Scientist: What is the target?

Colleague: An RRM domain from multiple RNA-binding domain-containing protein 1 of Kluyveromyces lactis. The binder is a nanobody, numbered sequentially along its chain.

Scientist: The target sequence is: VSIFIKNLNFSTTSQQLTEKFKPFNGFVVAQVKTKPDPKQPGKTLSMGFGFAEFKTKEQANAVISAMEGTILDGHKLQLKLSHR

The starting nanobody is: DVQLVESGGGLVQAGGSLGLSCAASGTISSFNERGWYRQAPGKQREMVATSVVDIPDDYADSAKGRFTISRDNAKNTVYLQMNSLKPEDTAVYYCNYKEFTPSSDDIQYWGQGTQVTVSS

Here is the predicted structure of the unmutated complex.
């Protein structure tokens, strides 16, 4: 079950997301989504959002309740269940 | 399977306008990036514009101020309005849908392309 994470500072890394979400029960993986930097071949830029995956919906909802609105790199996190 | 169908390409004079559309057939998750890319002969494919729900649209420097990406989520469609067209905008334009996944491998879908030709 995936959590969509919005309003990330462009400097926030997948490692930072992982460190923030890893302590929660059911954590699987976290990732900042990136795009190629058109001005620097071979480099990437953050898209300002990412995902964190948890084993159950209940675990994901608990994480959303605990982390919504918290500050990471000066930005208030916005979390929502990712719907397919 | 998801198939993307572009339309709206054609021949237009410099200074003119053209609207592209791309409809997806099949099921795609609501969290996706929709985008327009272009490739001129002898050049690499380049991003023109991309759109993600609740995230500001992104444009190549060459498109800013002239092109507008928009979307209709109910119709699974993405649009590119191109104004003040220049001959250097001549290219095959491709739409791309990218389904985001928690892994490093997003699922991508590409259209077959539509030719845009801008004459001087």
């Amino acid at each position: 079950v995936s959590i969509f994470i919005k309003n990330l500072n462009f400097s926030t890394t997948s490692q930072q997301l992982t460190e923030k979400f890893k302590p929660f029960n059911g954590f699987v993986v976290a990732q900042v989504k990136t795009k190629p930097d058109p001005k620097q071949p071979g480099k990437t830029l953050s898209m300002g959002f990412g995902f964190a995956e948890f084993k159950t919906k209940e675990q994901a909802n608990a994480v959303i309740s605990a982390m919504e609105g918290t500050i990471l790199d000066g930005h208030k996190l916005q979390l929502k269940l990712s719907h397919r | 399977d998801v198939q993307l169908v572009e339309s709206g390409g054609g021949l237009v004079q410099a200074g003119g306008s053209l609207g592209l559309s791309c409809a997806a057939s099949g099921t795609i998750s609501s969290f996706n990036e929709r985008g327009w890319y272009r490739q001129a002969p002898g050049k690499q494919r380049e991003m023109v514009a991309t759109s993600v729900v609740d995230i500001p649209d992104d444009y190549a420097d060459s498109a800013k101020g002239r092109f507008t990406i928009s979307r209709d989520n109910a119709k699974n469609t993405v649009y590119l309005q191109m104004n003040s067209l220049k001959p250097e905008d001549t290219a095959v334009y491709y739409c791309n849908y990218k389904e985001f996944t928690p892994s490093s491998d997003d699922i991508q879908y590409w259209g077959q392309g539509t030719q845009v030709t801008v004459s001087s």

Where does it sit?

Colleague: On the target's strands and neighbouring loops, where aromatic Phe4, Phe49 and Phe51 lie among basic residues such as Lys6, Lys33 and Lys35. All structures and binding effects here are computed estimates that await experimental confirmation.

Scientist: The first candidate takes the binder's phenylalanine 31 to isoleucine, glutamate 33 to leucine and serine 103 to glycine. Does that help, hurt or do nothing?

Colleague: It helps predicted binding greatly, and becomes the working design. In CDR1, Ile31 keeps the phenylalanine's contacts with target Phe4 and Ser82 and adds Phe51, so a branched side chain may fit those rings better. Binder residue 33 only grazes target Met47 either way. In CDR3, the backbone hydrogen bond from position 103 moves from target Lys33 to Gln31. No single replacement can take the credit.

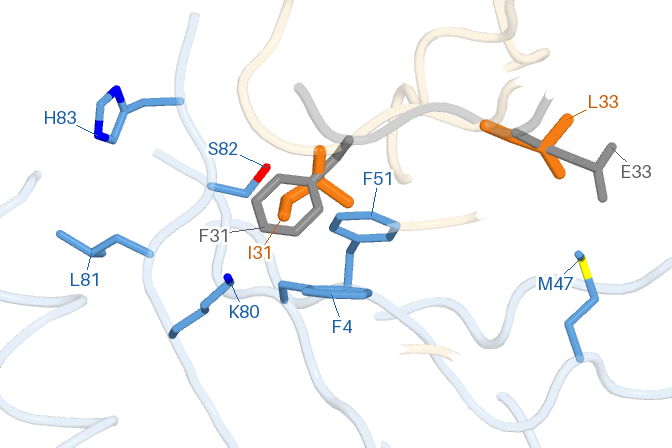
Phenylalanine 31 to isoleucine and glutamate 33 to leucine near target Phe4, Met47, Phe51 and Ser82, with old side chains gray, new ones orange and target residues blue. Here and below, any dashes link polar atoms that lie close in one sampled model; the text follows the consensus of the predictions, so the two can differ.

Scientist: Is serine 30 to aspartate, with proline 102 to valine, a gain in affinity?

Colleague: Yes, predicted affinity improves, and both carry forward. Asp30 retains the serine's hydrogen bonds to the backbone of target His83, and also touches and hydrogen-bonds to Ser82. Pro102 rests on target Phe51, while Val102 reaches Val29 and Ala30 too. Either the added polar bond or the wider nonpolar contact could be responsible.

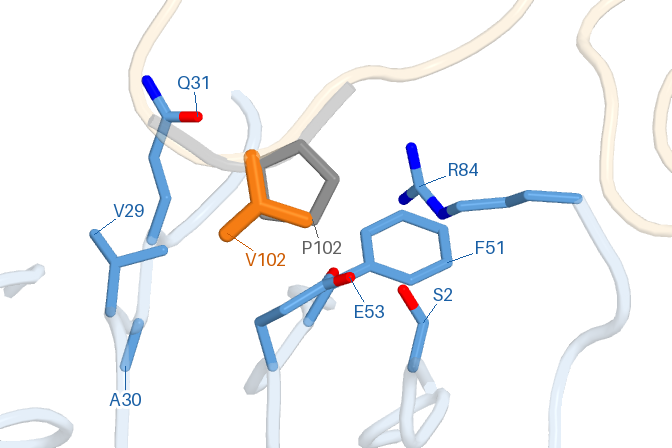
Proline 102 to valine beside target Val29, Ala30 and Phe51.

Scientist: What do valine 52 to leucine and phenylalanine 100 to valine do to affinity?

Colleague: They reduce it sharply in the prediction, so the working design stands. In CDR2, Leu52 adds target Phe4 to the valine's contact with Phe49. In CDR3, Val100 still meets target Lys33, Phe49 and Phe51, but loses a backbone hydrogen bond to Arg84. Small gains appear elsewhere, while binder Asp30 loses its hold on Ser82. Valine may be too small to replace the ring.

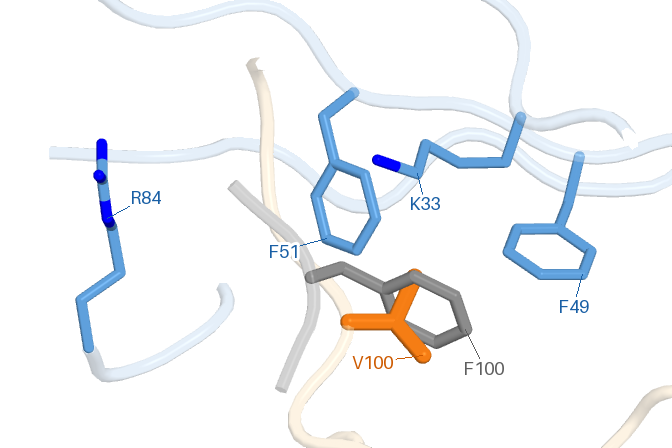
Phenylalanine 100 to valine among target Lys33, Phe49, Phe51 and Arg84.

Scientist: Are serine 29 to arginine and valine 53 to threonine good or bad news for binding?

Colleague: Good news, as modelled, and both join the working design. Ser29 hardly reaches the target, whereas Arg29 lies against its Arg84. Despite their like charges, arginines can stack their flat ends, which might help. Binder residue 53 only brushes target Phe4 in both forms, and Asp30 gives up its backbone-to-backbone bond with His83. The contacts explain the gain only partly.

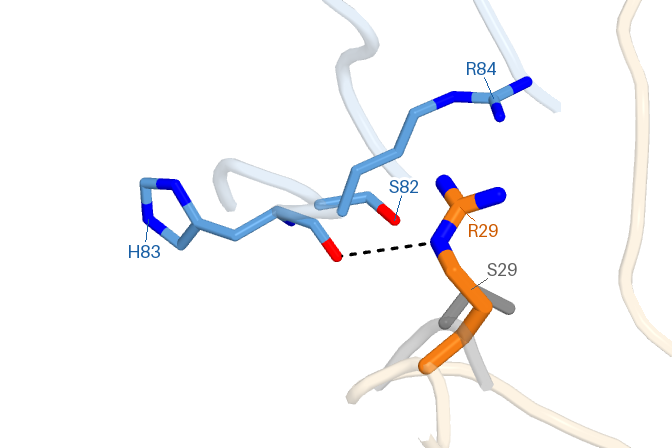
Serine 29 to arginine near target Ser82, His83 and Arg84.

Scientist: Is binding lower or higher after serine 104 to arginine and aspartate 105 to threonine?

Colleague: Much lower, by prediction, with no reliable placement of the binder. In CDR3, Ser104 only skims target Gln31 and Lys33, and Asp105 has no lasting contact, so lost contacts explain little. Making the loop more positive may be unfavorable against this basic surface.

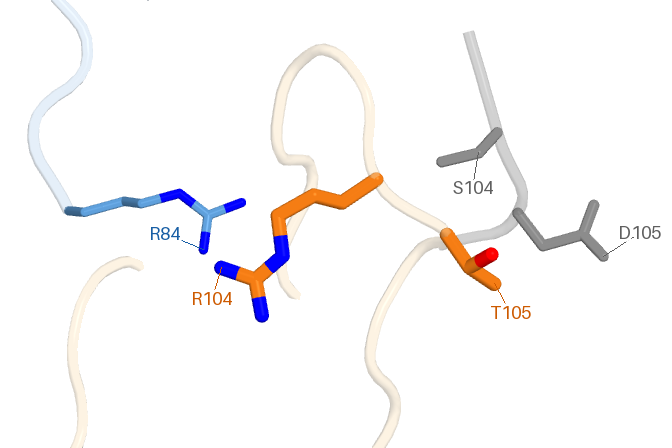
Serine 104 to arginine and aspartate 105 to threonine, overlaid on the earlier pose, with target Arg84.

Scientist: How would you rate isoleucine 55 to aspartate with glycine 103 to glutamine?

Colleague: They hurt predicted binding badly. Ile55 in CDR2 nestles against target Phe4, Lys6 and Phe49, but Asp55 scarcely touches the target, even with that lysine nearby. This spot probably needs nonpolar bulk more than charge. Gln103 meets target Val29 but lacks the glycine's backbone bond to Gln31, which may also cost.

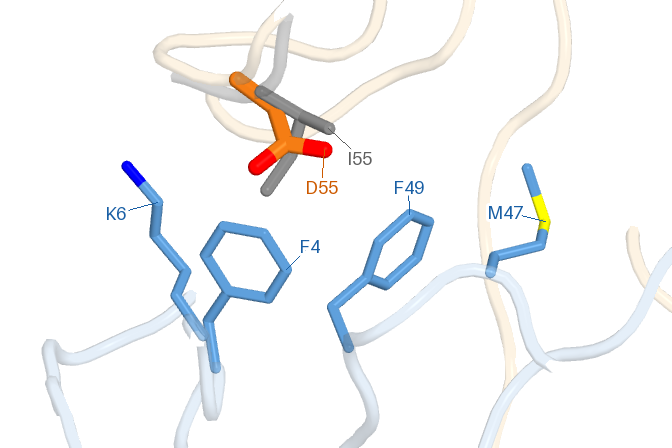
Isoleucine 55 to aspartate beside target Phe4, Lys6, Met47 and Phe49.

Scientist: Do arginine 29 to serine, aspartate 30 to serine and valine 52 to isoleucine improve affinity?

Colleague: No, computed affinity falls. Ser29 loses the contact with target Arg84, and Ser30 holds His83 but lets go of Ser82. Ile52 meets target Phe49 just as valine does. The thinner CDR1 contacts seem the likeliest cause.

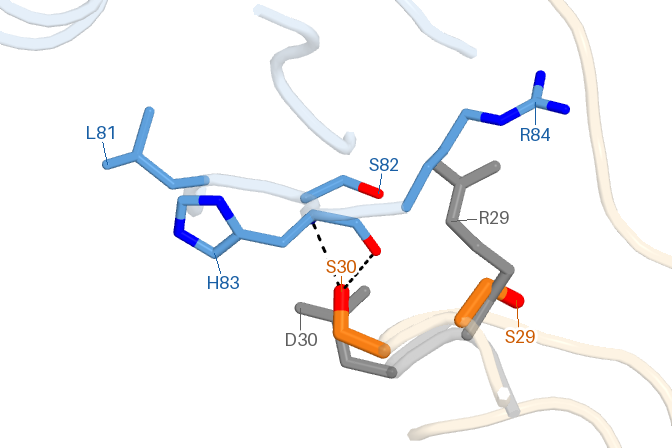
Arginine 29 to serine and aspartate 30 to serine near target Ser82, His83 and Arg84.

Scientist: What happens to affinity with aspartate 30 to arginine and aspartate 106 to tryptophan?

Colleague: It is predicted to drop steeply, and the binder's position becomes uncertain. In the working design, Asp30 hydrogen-bonds to target Ser82 and His83, and Asp106 in CDR3 forms a salt bridge with target Lys33. Tryptophan cannot supply that charge pairing, and arginine would bring positive charge near target Arg84.

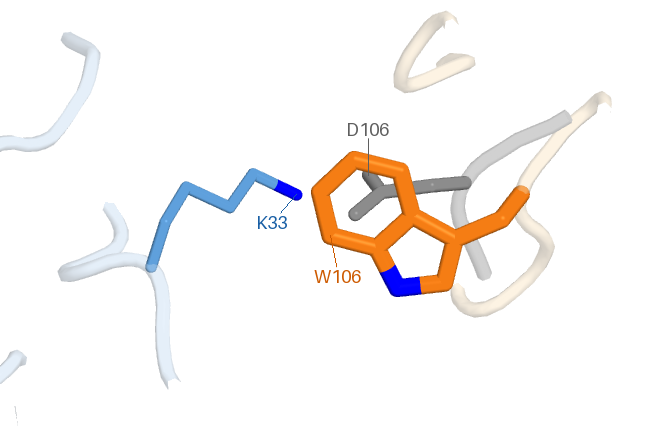
Aspartate 106 to tryptophan, overlaid on the earlier pose, with target Lys33.

Scientist: Is it good or bad news to take aspartate 30 to serine, valine 52 to phenylalanine and isoleucine 55 to asparagine?

Colleague: Very bad news in the prediction, and no dependable pose emerges. Other candidates dock with Ser30, so I suspect CDR2 more. Phe52 may crowd target Phe49, where valine fits, and polar Asn55 would poorly replace isoleucine against target Phe4 and Phe49.

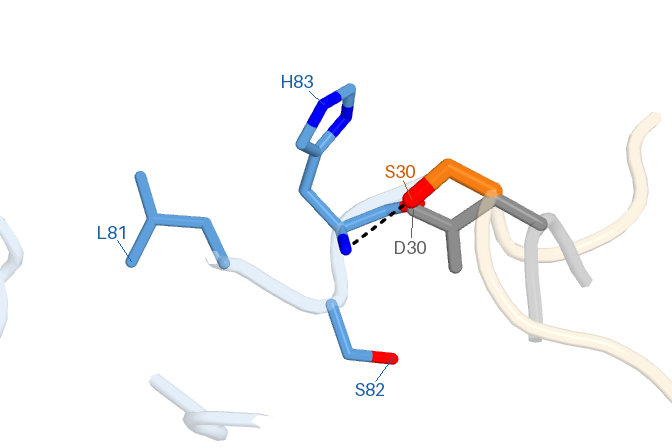
Aspartate 30 to serine beside target Leu81, Ser82 and His83.

Scientist: Does binding go down or up with arginine 29 to glutamine, isoleucine 31 to leucine and serine 104 to histidine?

Colleague: Down, as modelled. Gln29 keeps only a glancing contact with target Arg84. Leu31 stays on target Phe4 and Phe51 but misses Ser82, and binder Asp30 comes away from His83. His104 is as peripheral as the serine. Together these suggest a looser CDR1.

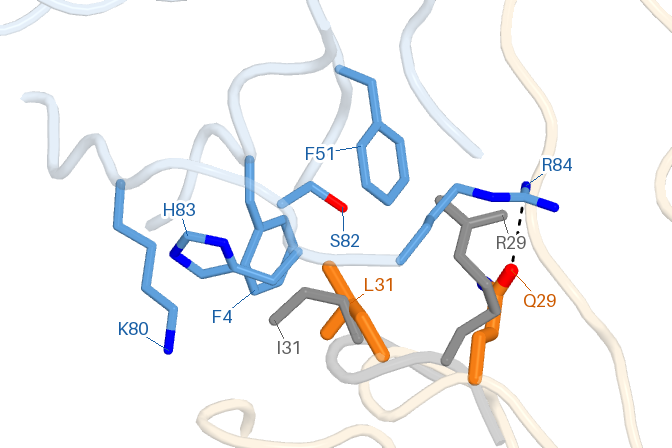
Arginine 29 to glutamine and isoleucine 31 to leucine near target Phe4, Phe51, Ser82 and Arg84.

Scientist: Do aspartate 30 to glutamine and isoleucine 55 to glutamine help or hurt?

Colleague: They hurt a great deal in the prediction, leaving no trustworthy arrangement to inspect. Glutamine is longer than aspartate and uncharged, so it may miss the bonds to target Ser82 and His83. At binder position 55, it again puts a polar group where isoleucine covers the target's rings.

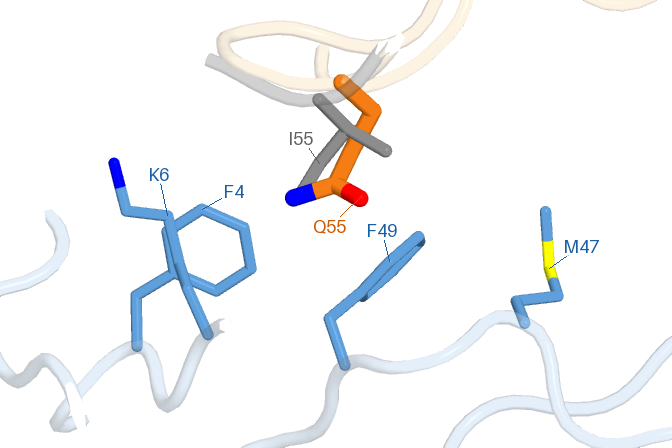
Isoleucine 55 to glutamine near target Phe4, Lys6 and Phe49.

Scientist: Is affinity gained with valine 52 to serine, phenylalanine 100 to histidine and serine 104 to leucine?

Colleague: No, predicted affinity is far lower, and the binder finds no settled position. Val52 and Phe100 both lean on target Phe49, with Phe100 also covering Lys33 and Phe51. Smaller, more polar replacements plausibly weaken that hydrophobic core. Binder Ser104 has little contact to lose.

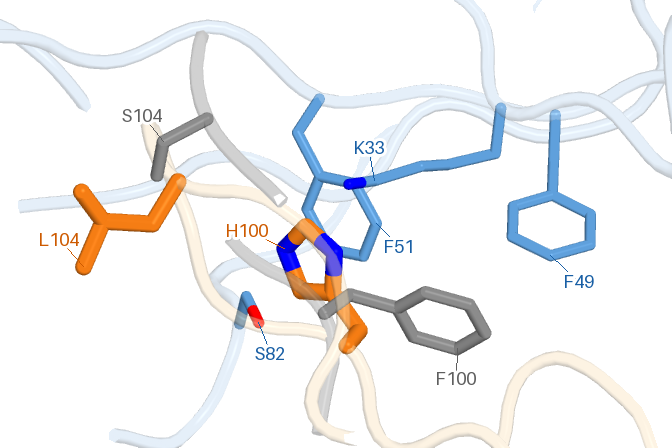
Phenylalanine 100 to histidine and serine 104 to leucine, with target Lys33, Phe49 and Phe51.

Scientist: What do valine 52 to threonine, aspartate 54 to leucine and aspartate 58 to lysine do to affinity?

Colleague: They greatly reduce it, by prediction, and the docking is unresolved. In CDR2, Asp54 forms salt bridges with target Lys6 and Lys80, and Asp58 with Lys35. These replacements remove both acids, and Lys58 would probably repel its former partner. Thr52 also brings a hydroxyl toward target Phe49.

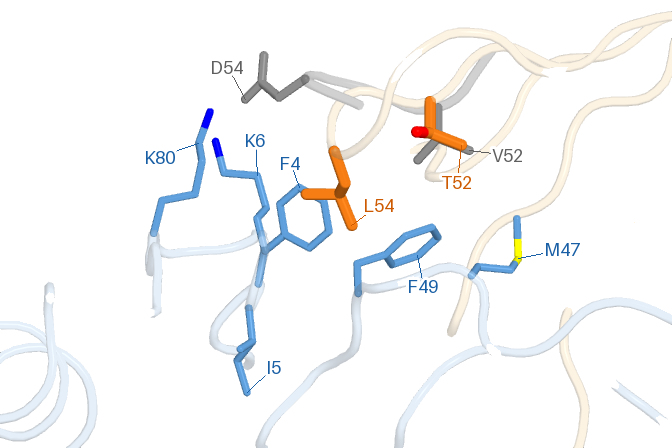
Valine 52 to threonine and aspartate 54 to leucine, overlaid on the earlier pose, with target Lys6, Phe49 and Lys80.

Scientist: Are aspartate 30 to tyrosine and isoleucine 31 to leucine good or bad news?

Colleague: Bad news, with a large predicted loss. Tyr30 lies against target His83 and Arg84 without the aspartate's hydrogen bonds. Leu31 has no stable contact, where isoleucine meets target Phe4, Phe51 and Ser82. Since leucine reaches those rings in another candidate, the bulky tyrosine may be displacing the loop.

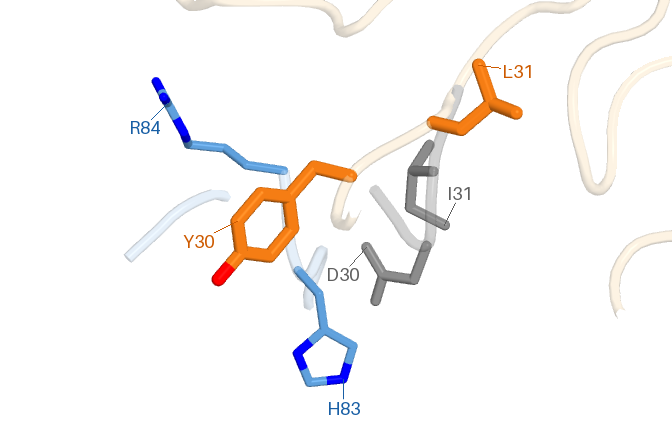
Aspartate 30 to tyrosine and isoleucine 31 to leucine, with the old binder overlaid on the new pose, near target His83 and Arg84.

Scientist: Is binding lower or higher after isoleucine 31 to leucine and phenylalanine 100 to tryptophan?

Colleague: Far lower, as computed. Leu31 again misses target Ser82, while Trp100 touches the same Lys33, Phe49 and Phe51 as phenylalanine. Elsewhere, binder Asp30 loses its bond to target His83, and Val102 leaves Ala30. The larger ring may be pushing its neighbours off the surface, though leucine could share the blame.

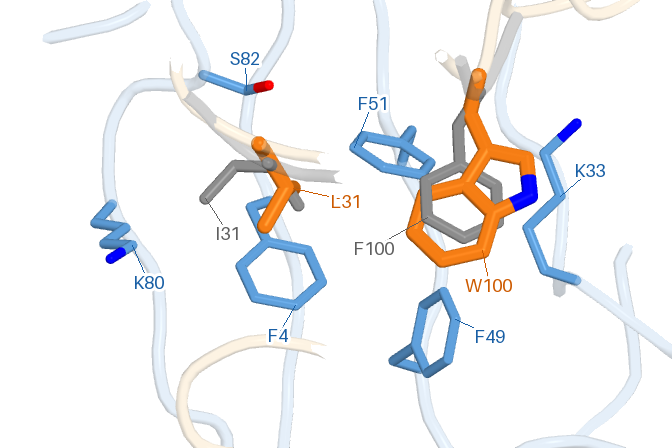
Isoleucine 31 to leucine and phenylalanine 100 to tryptophan near target Phe4, Lys33, Phe49, Phe51 and Ser82.

Scientist: How do you rate threonine 53 to valine with phenylalanine 100 to tyrosine?

Colleague: They hurt predicted binding. Binder residue 53 remains at the fringe of target Phe4. Tyr100 keeps the phenylalanine's contacts and adds a backbone hydrogen bond to target Arg84, but binder Ile31 loses Ser82. The contacts offer no clear explanation.

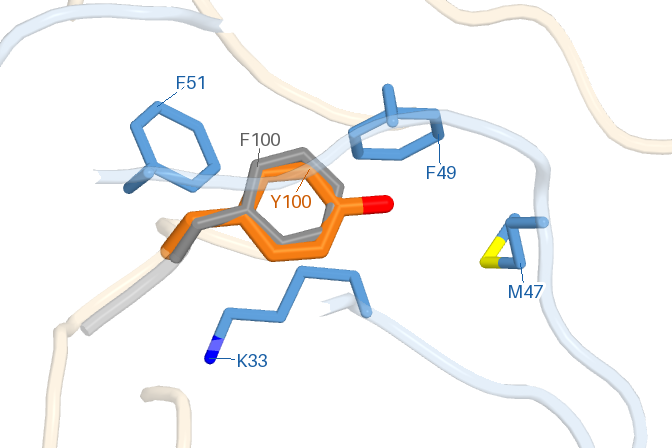
Phenylalanine 100 to tyrosine among target Lys33, Met47, Phe49 and Phe51.

Scientist: Do isoleucine 31 to valine and aspartate 58 to glutamine bring a gain in affinity?

Colleague: No, predicted affinity falls heavily, with no convincing pose. Valine is a carbon smaller than isoleucine and may underfill the space by target Phe4, Phe51 and Ser82. Neutral Gln58 cannot keep the salt bridge to target Lys35. Either could matter.

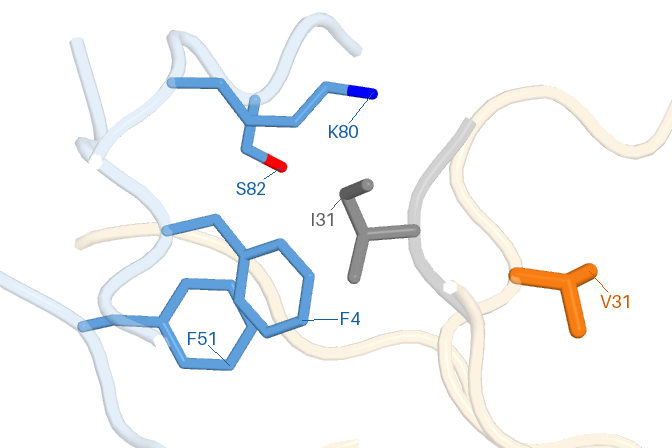
Isoleucine 31 to valine, overlaid on the earlier pose, with target Phe4, Phe51 and Ser82.

Scientist: Which design comes out best overall?

Colleague: The working design with Arg29, Asp30, Ile31, Leu33, Thr53, Val102 and Gly103. It is predicted to bind far better than the start, with a confidently modelled interface.

Its sequence is: DVQLVESGGGLVQAGGSLGLSCAASGTIRDINLRGWYRQAPGKQREMVATSVTDIPDDYADSAKGRFTISRDNAKNTVYLQMNSLKPEDTAVYYCNYKEFTVGSDDIQYWGQGTQVTVSS

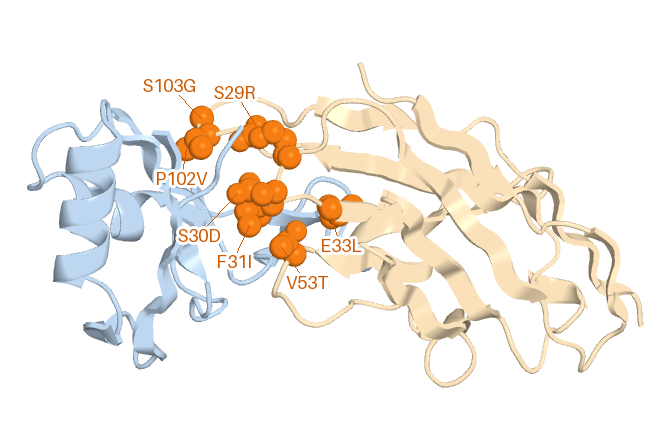
The whole final complex, with the target pale blue, the binder pale orange and side chains that differ from the start as orange spheres.

Scientist: So what does this target want from a binder?

Colleague: The predictions favor closely fitted nonpolar side chains over its aromatic face: binder Ile31, Val52, Ile55 and Phe100, with Val102 extending to target Val29 and Ala30. Around these, they favor acids at binder positions 54, 58 and 106 to pair with target lysines. Binder Asp30 and Arg29 suit the target's Ser82 to Arg84 stretch, and Thr101 and Gly103 supply backbone hydrogen bonds to target Lys33 and Gln31.

Replacements come in groups, so individual preferences are inferences. Still, the predictions argue against polar residues at binder positions 52 and 55, resizing 31 or 100, bulk at 30, and giving up the acids that face this basic surface.